Mutating a helical minibinder against a DUF7344 domain-containing protein

Target sequence: MTQPTQDGTRPYLGKEHLTESEYHGVLAAERRRITLRILAELTETVELNDLATIVSKREDKGVDPEHIALTLHHTHLPKMSDIGVINYDPDTTRVELHP

Starting binder, 72 residues: NDDDDDIIEIIEILIILLQELMEEKGVNKKLLKKIRKAFKKARPAIKNEKRDREDRREIIRKLLRLIKKIKN

This is the structural model for those sequences.
């Protein structure tokens, strides 16, 4: 019999179902993409919670801005800052595209 | 290298963002098509794993400068 390896509830990318790790990676990449677009539209620094509210609206997936702020603060903004595309001050929670 | 993949992802995001801003500013469509073709041609070189990490960071700096100029 054919192998029952697929889960119909898992997201799909191309011809294969995504692993849990791949699915989380796709979601993280999408959030980073949206975040950078918003920062490029702004002319001044933005506070984390204000940014998270805008990201929540643009993602339009019903995710609470507070949850988005946590992932931005702990994961996305530090990573993008290390790369050098943004400046993020975790003490003041101010964000901007790198000058 | 996961760090290299993250940097490459950011470069691709910035390239897309730059093209969107150029279109919004009314850049000539023939010129925009040439630029899109140039980025598509350059994509394999940007992804080349032999490329130095600092070279990729410099690409990011250049893209950011262009994005800021076209916004103004």
């Amino acid at each position: 019999m054919t192998q029952p390896t697929q889960d119909g509830t898992r997201p799909y990318l191309g011809k294969e179902h995504l692993t849990e790790s791949e699915y989380h990676g796709v979601l993280a990449a999408e959030r980073r993409r949206i975040t950078l677009r918003i920062l490029a539209e702004l002319t001044e620094t933005v506070e984390l919670n204000d940014l998270a509210t805008i990201v929540s609206k643009r993602e339009d997936k019903g995710v609470d801005p507070e949850h988005i702020a946590l992932t931005l603060h702990h994961t996305h903004l530090p990573k993008m800052s290390d790369i050098g595309v943004i400046n993020y001050d975790p003490d003041t929670t101010r964000v901007e595209l790198h000058p | 290298n996961d760090d290299d993949d993250d940097i490459i992802e950011i470069i691709e995001i910035l390239i897309i963002l730059l093209q969107e801003l150029m279109e919004e500013k009314g850049v000539n469509k023939k010129l925009l098509k040439k630029i899109r073709k140039a980025f598509k041609k350059a994509r394999p070189a940007i992804k080349n794993e032999k490329r130095d990490r600092e070279d990729r960071r410099e690409i990011i700096r250049k893209l950011l400068r262009l994005i800021k100029k076209i916004k103004n």

The site combines a helical stretch of the target, from Ala29 to Ala40, with a patch around Lys79, Met80, Ile83 and Val85 and the tail from Leu97 to Pro99. Binder helix 1 lays Ile7, Ile10, Ile13, Leu14 and Leu17 across it, while its Asp6, Glu9 and Glu20 form salt bridges with target Lys79, Arg32 and Arg37, respectively. Helix 3 adds packing from Ile60 and Leu64, and hydrogen bonds to the target backbone from Arg57, Lys68 and Lys71.

All structures and outcomes here are computed, and none has been measured. Each mutant is made from, and compared with, the working design, meaning the best so far.

The first mutant, E9V with R57T and I67Y, ranks worse. Val9 cannot keep the salt bridge to target Arg32, and Thr57 lacks the arginine's hydrogen bonds to the backbone of Asp82 and Ile83. Tyr67 sits more fully against target Ala40, and binder Asp3 and Asp6 find new salt bridges, but these gains apparently do not cover the losses.

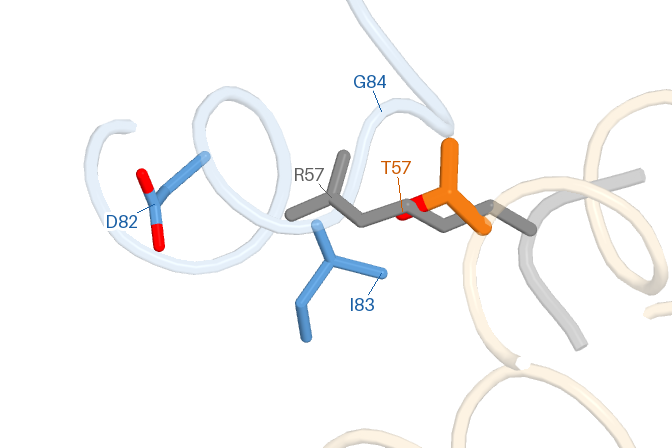
R57T beside target Asp82, Ile83 and Gly84, with the old side chain gray, the new one orange and the target's residues blue. Each close-up shows one of several predicted models, with close polar atoms joined by dashes; the text goes by what most predictions agree on, which may be fewer bonds.

With E9K, I10V and K71E, the modelled interface deteriorates. Lys9 puts a positive charge near target Arg32 and makes no lasting contact. The shorter Val10 keeps target Ile83 and Val85 but no longer reaches Met80, and Glu71 rests on Ala40 without the lysine's backbone hydrogen bonds. Any of these could contribute.

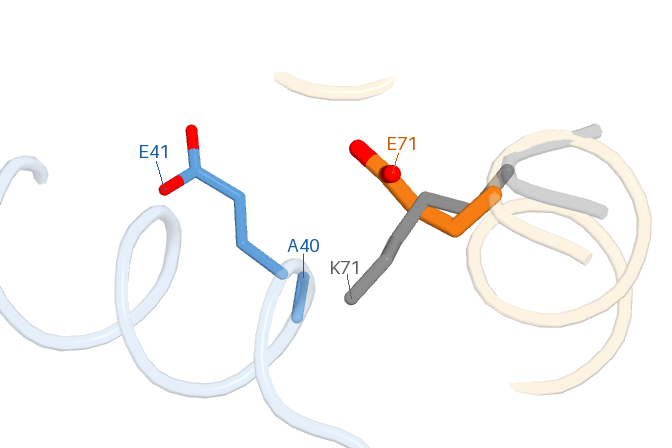
K71E near target Ala40 and Glu41, with the old binder overlaid on the new pose.

E20R with I67V comes out far behind in the prediction. The binder adopts a different pose, in which Arg20 hydrogen-bonds to the backbone of target Leu39, Ala40 and Leu42 and lies against Leu97 and Pro99. Val67 loses what was only a faint contact with Ala40. The likelier cause is the charge reversal, which turns a partner of target Arg37 into a like charge.

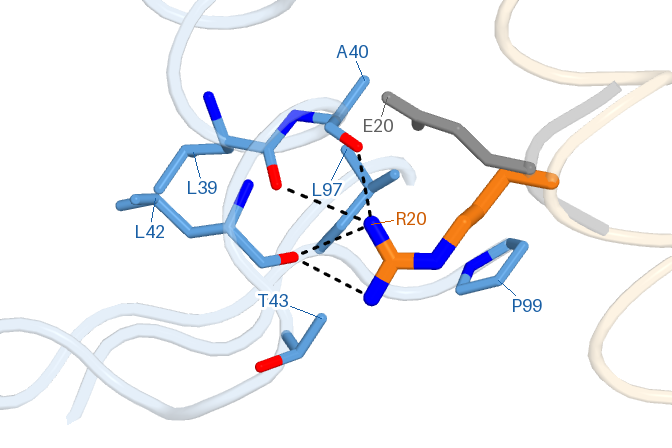
E20R with target Leu39, Ala40, Leu42, Leu97 and Pro99, the old binder overlaid on the new pose.

L17Q with K68F is predicted to bind worse. Leu17 packs against target Arg37 and Ala40, whereas the polar Gln17 contacts Leu36 instead. Phe68 finds target Leu97, but its ring cannot replace the lysine's hydrogen bonds to the backbone of His98 and Pro99.

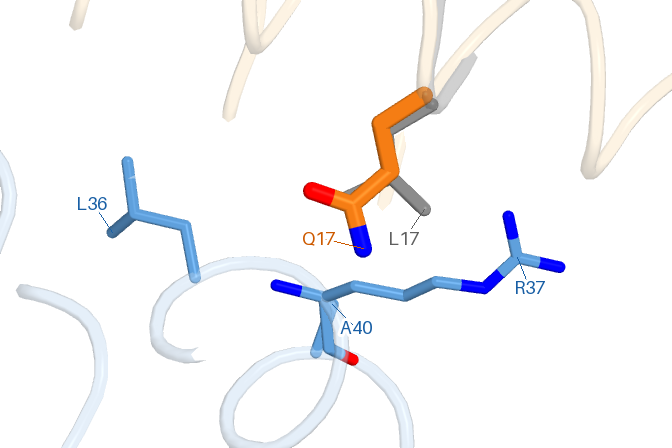
L17Q beside target Leu36, Arg37 and Ala40.

The mutant carrying R57S, L64F and K68W is much less likely to bind, by the model. No reliable pose emerges, so its contacts cannot be read. It removes the basic side chains that tie helix 3 to the target's 82–83 and 98–99 backbone, and puts a ring where Leu64 fits against target Val85 and Leu97. Lost anchoring and crowding are both plausible.

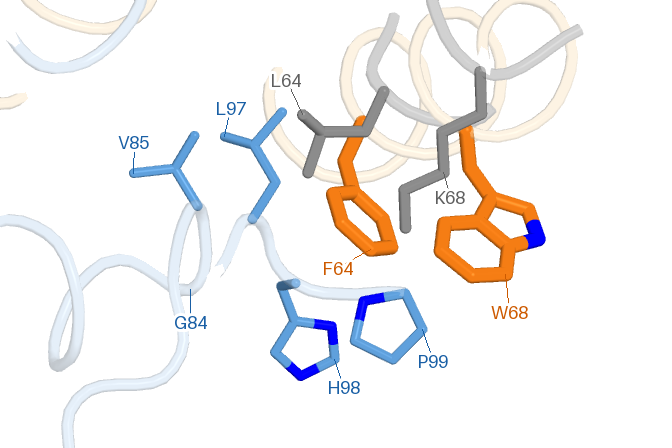
L64F and K68W near target Val85, Leu97, His98 and Pro99.

L17H with I60E ranks far worse, and the model cannot place the binder with confidence. Both mutations replace aliphatic packing with polar groups, at target Arg37 and Ala40 for position 17 and at Val85 for position 60. A carboxylate against valine would probably give up water without gaining a partner.

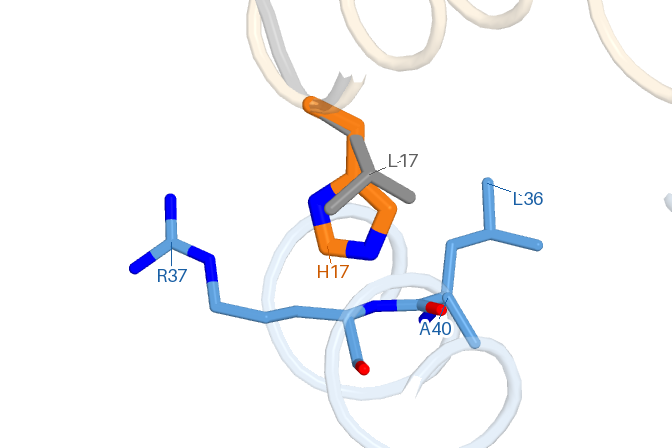
L17H near target Leu36, Arg37 and Ala40, with the mutant overlaid on the earlier pose.

Pairing L17K with L64Y makes the modelled interface deteriorate sharply. The pose shifts: Lys17 hydrogen-bonds to the backbone of target Glu41, and Tyr64 leaves Val85 to lie against Thr43, Leu97 and Pro99, bonding to the Thr43 backbone. Binder Asp6 trades target Lys79 for Arg32, and Ile7 loses Ile83. The new polar contacts seem a poor exchange for the original packing.

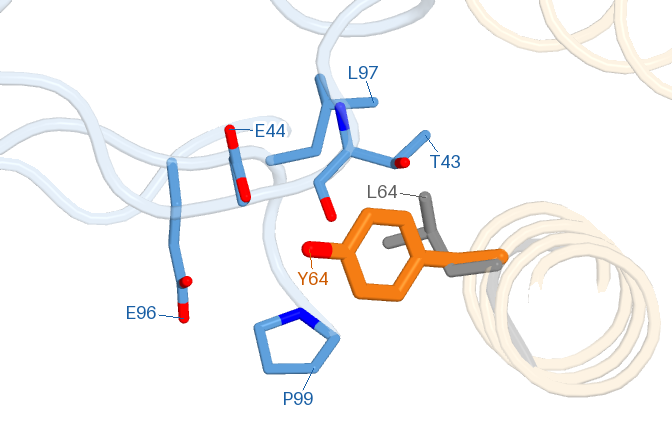
L64Y with target Thr43, Leu97 and Pro99, the old binder overlaid on the new pose.

L14M with L64M comes out behind in the prediction. Both methionines keep the leucines' partners, target Val85 for position 14 and Val85 and Leu97 for position 64, although binder Ile10 loses Met80. The contacts explain little here; flexible, unbranched side chains may simply fit less snugly.

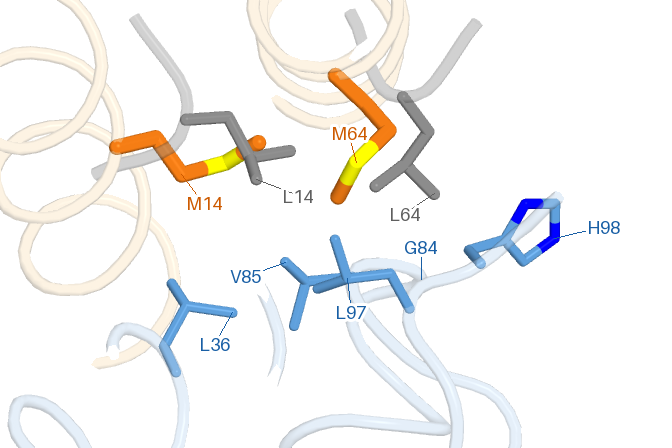
L14M and L64M around target Leu36, Val85 and Leu97.

I13V with L17K is predicted to bind much worse. Its placement is too uncertain to assign contacts. Valine shortens the side chain that packs on target Arg33 and Leu36, and lysine brings a positive charge close to Arg37. Lys17 is now common to two large setbacks, which casts suspicion on it without isolating it.

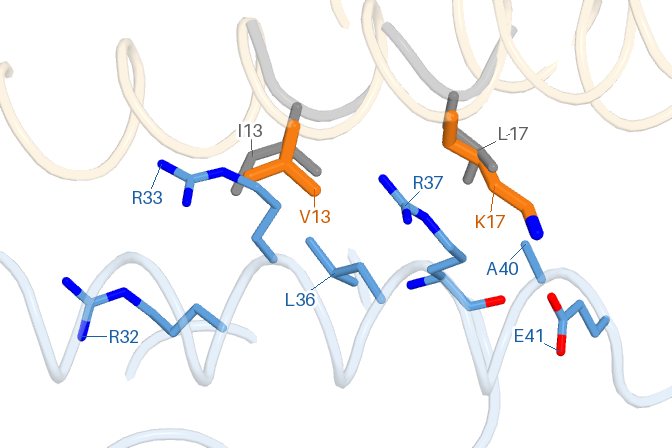
I13V and L17K near target Arg33, Leu36, Arg37 and Ala40, with the mutant overlaid on the earlier pose.

L17Y, E20V and I67F together rank far worse. Again there is no dependable pose. Val20 cannot pair with target Arg37, and rings at binder positions 17 and 67 may crowd the surface around target Ala40.

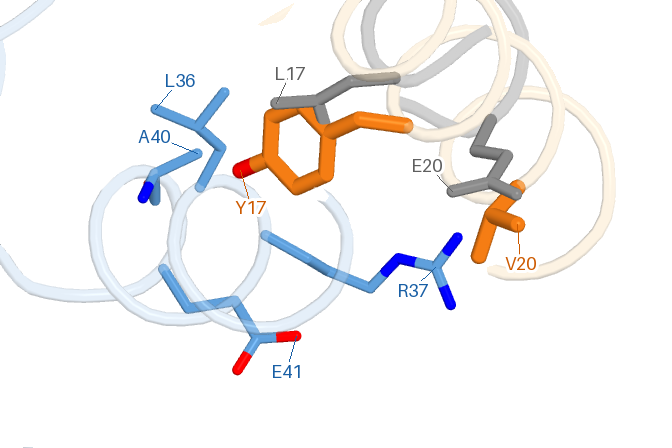
L17Y and E20V near target Leu36, Arg37 and Ala40, with the mutant overlaid on the earlier pose.

By the model, I7V with L64E is far less likely to bind. The binder finds no convincing placement. Val7 only trims the side chain that meets target Ile83, so the stronger suspect is Glu64, which brings a charge to the nonpolar surface of Val85 and Leu97.

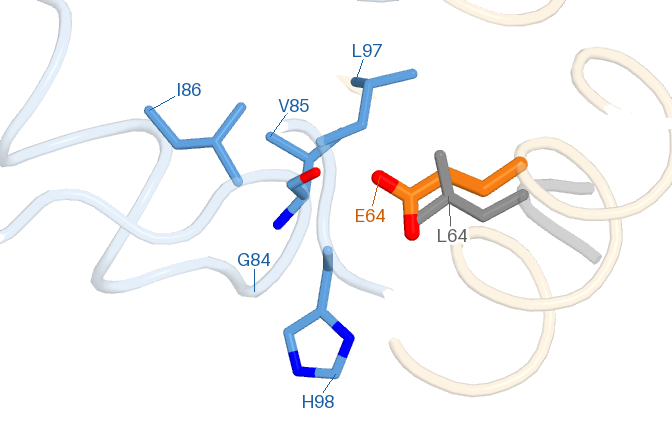
L64E beside target Val85, Leu97 and His98.

The combination E9T, I10E and K71W falls far behind in the prediction. Thr9 makes no persistent contact. Glu10 takes over the salt bridge to target Arg32, but loses Met80 and sits against the hydrophobic Ile83 and Val85. Trp71 covers target Ala40 and Glu41 without the old hydrogen bonds, while binder Ile13 loses Leu36 and Leu64 loses Leu97. The salt bridge probably cannot pay for disturbing the nonpolar centre.

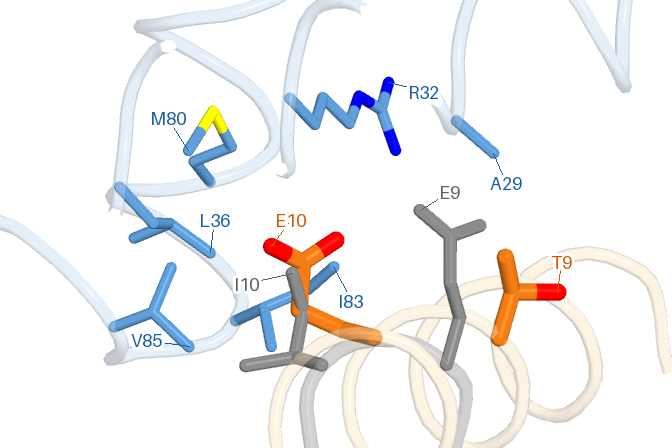
I10E and E9T among target Ala29, Arg32, Met80, Ile83 and Val85.

I13D with L64A ranks much worse. Asp13 forms salt bridges with target Arg32 and Arg33 but gives up Leu36. Ala64 is too short for Val85 and Leu97 and only grazes His98. Here too, added charge pairing appears not to compensate for lost hydrophobic packing.

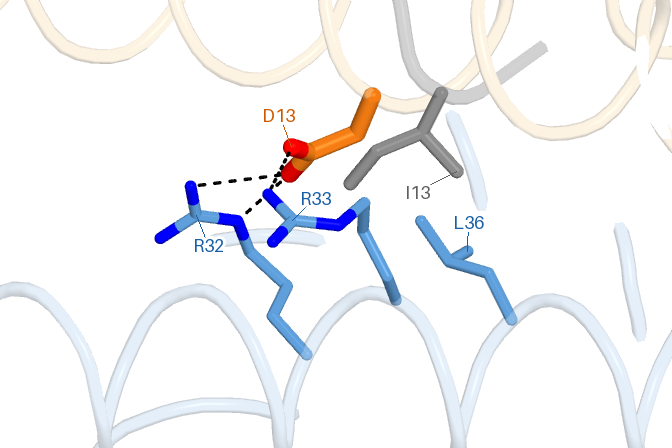
I13D beside target Arg32, Arg33 and Leu36.

With I16S and L17I, the modelled interface improves. Ile16 has no regular partner on the target, whereas Ser16 hydrogen-bonds to Arg33. Ile17 stays aliphatic but packs on target Leu36 and Arg37 in place of Arg37 and Ala40, and binder Glu20 gains a salt bridge to Arg33. The pair may work by giving that arginine polar partners while preserving the packing next to it, though neither mutation is tested alone. Both enter the working design.

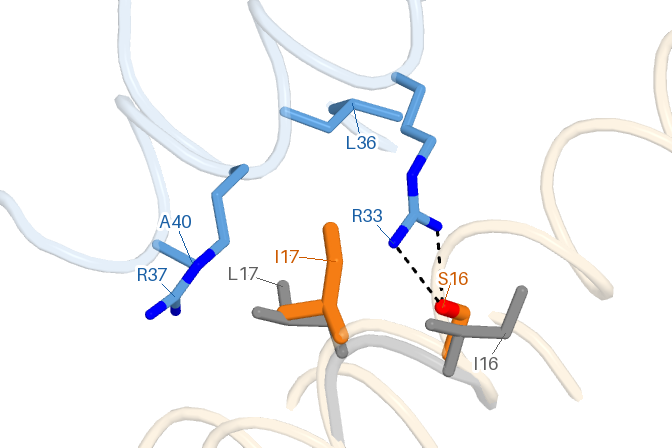
I16S and L17I beside target Arg33, Leu36, Arg37 and Ala40.

Adding P44A, K71A and N72Q gives a mutant that is predicted to bind better. Ala71 gives up the hydrogen bonds to the backbone of target Ala40 and Leu42 and only brushes Ala40, so those bonds look dispensable. Gln72 reaches target Thr43, where the asparagine had no stable contact, and binder Lys68 gains packing on Leu97. Position 44, in helix 2, has no steady contact before or after; replacing its proline may stabilize that helix. The credit cannot be divided, and all three are carried forward.

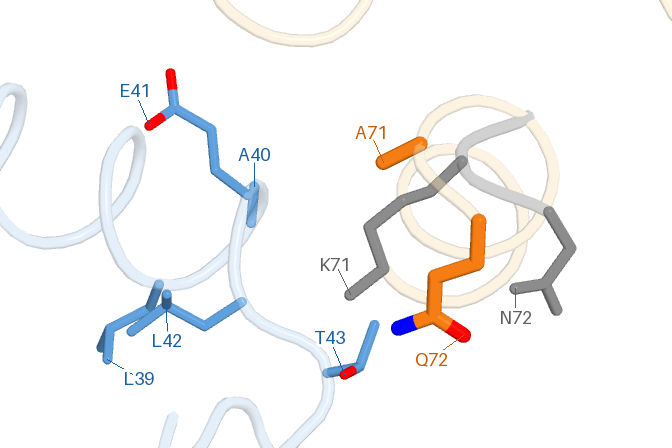
K71A and N72Q near target Ala40, Glu41, Leu42 and Thr43.

I7A with R53F and L64V ranks about level with the working design. Ala7 nearly loses target Ile83, but Phe53, replacing an arginine with no consistent contact, now packs there, as does binder Arg57. Val64 retains target Val85 and Leu97, and binder Ile67 settles against Ala40. Helix 3 may be supplying the packing that helix 1 gives up. These mutations are not kept.

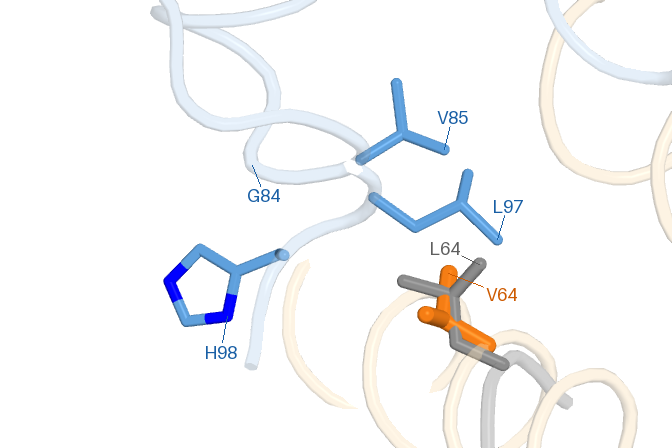
L64V beside target Val85, Leu97 and His98.

The best design overall carries I16S, L17I, P44A, K71A and N72Q. It ranks far better than the starting binder, and its interface is predicted with confidence. In this model, binder Leu21 and Glu24 also engage target Arg37.

Final sequence: NDDDDDIIEIIEILISILQELMEEKGVNKKLLKKIRKAFKKARAAIKNEKRDREDRREIIRKLLRLIKKIAQ

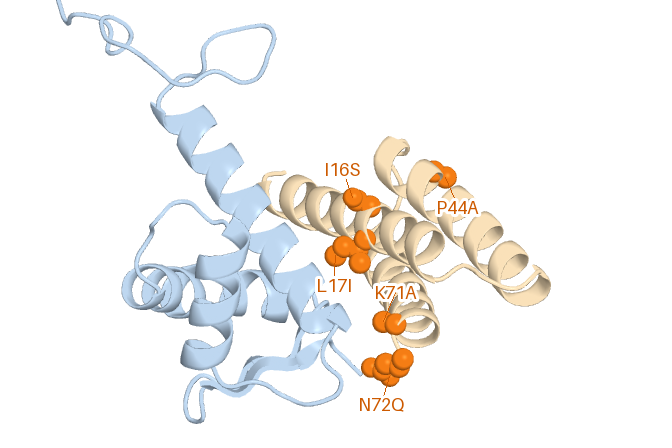
The whole final complex, with the target pale blue, the binder pale orange and the side chains that differ from the start as orange spheres.

For this target, the predictions favor an aliphatic centre with polar partners around it. Since every mutant combines mutations, the preferences at single positions are inferred. Binder Ile10, Ile13, Leu14, Ile17, Ile60 and Leu64 carry the packing against target Leu36, Met80, Ile83, Val85 and Leu97. Branched, medium-sized side chains suit these positions, with isoleucine or leucine at 17 and leucine or valine at 64. Target Ile83 takes further cover from binder position 7, or perhaps 53.

Around that centre, the model favors acids at binder positions 6, 9, 20 and 24 facing target Lys79, Arg32, Arg33 and Arg37, and a small hydrogen-bonding residue at 16 for Arg33. Long basic side chains at 57 and 68 reach the target backbone, while alanine at 71 and glutamine at 72 suit the end of helix 3. The changes to avoid, on these predictions, are charges in the hydrophobic centre even when they gain salt bridges, rings at 17 or 64, shrinking 64 to alanine, and removing or reversing the acids that face the target's arginines.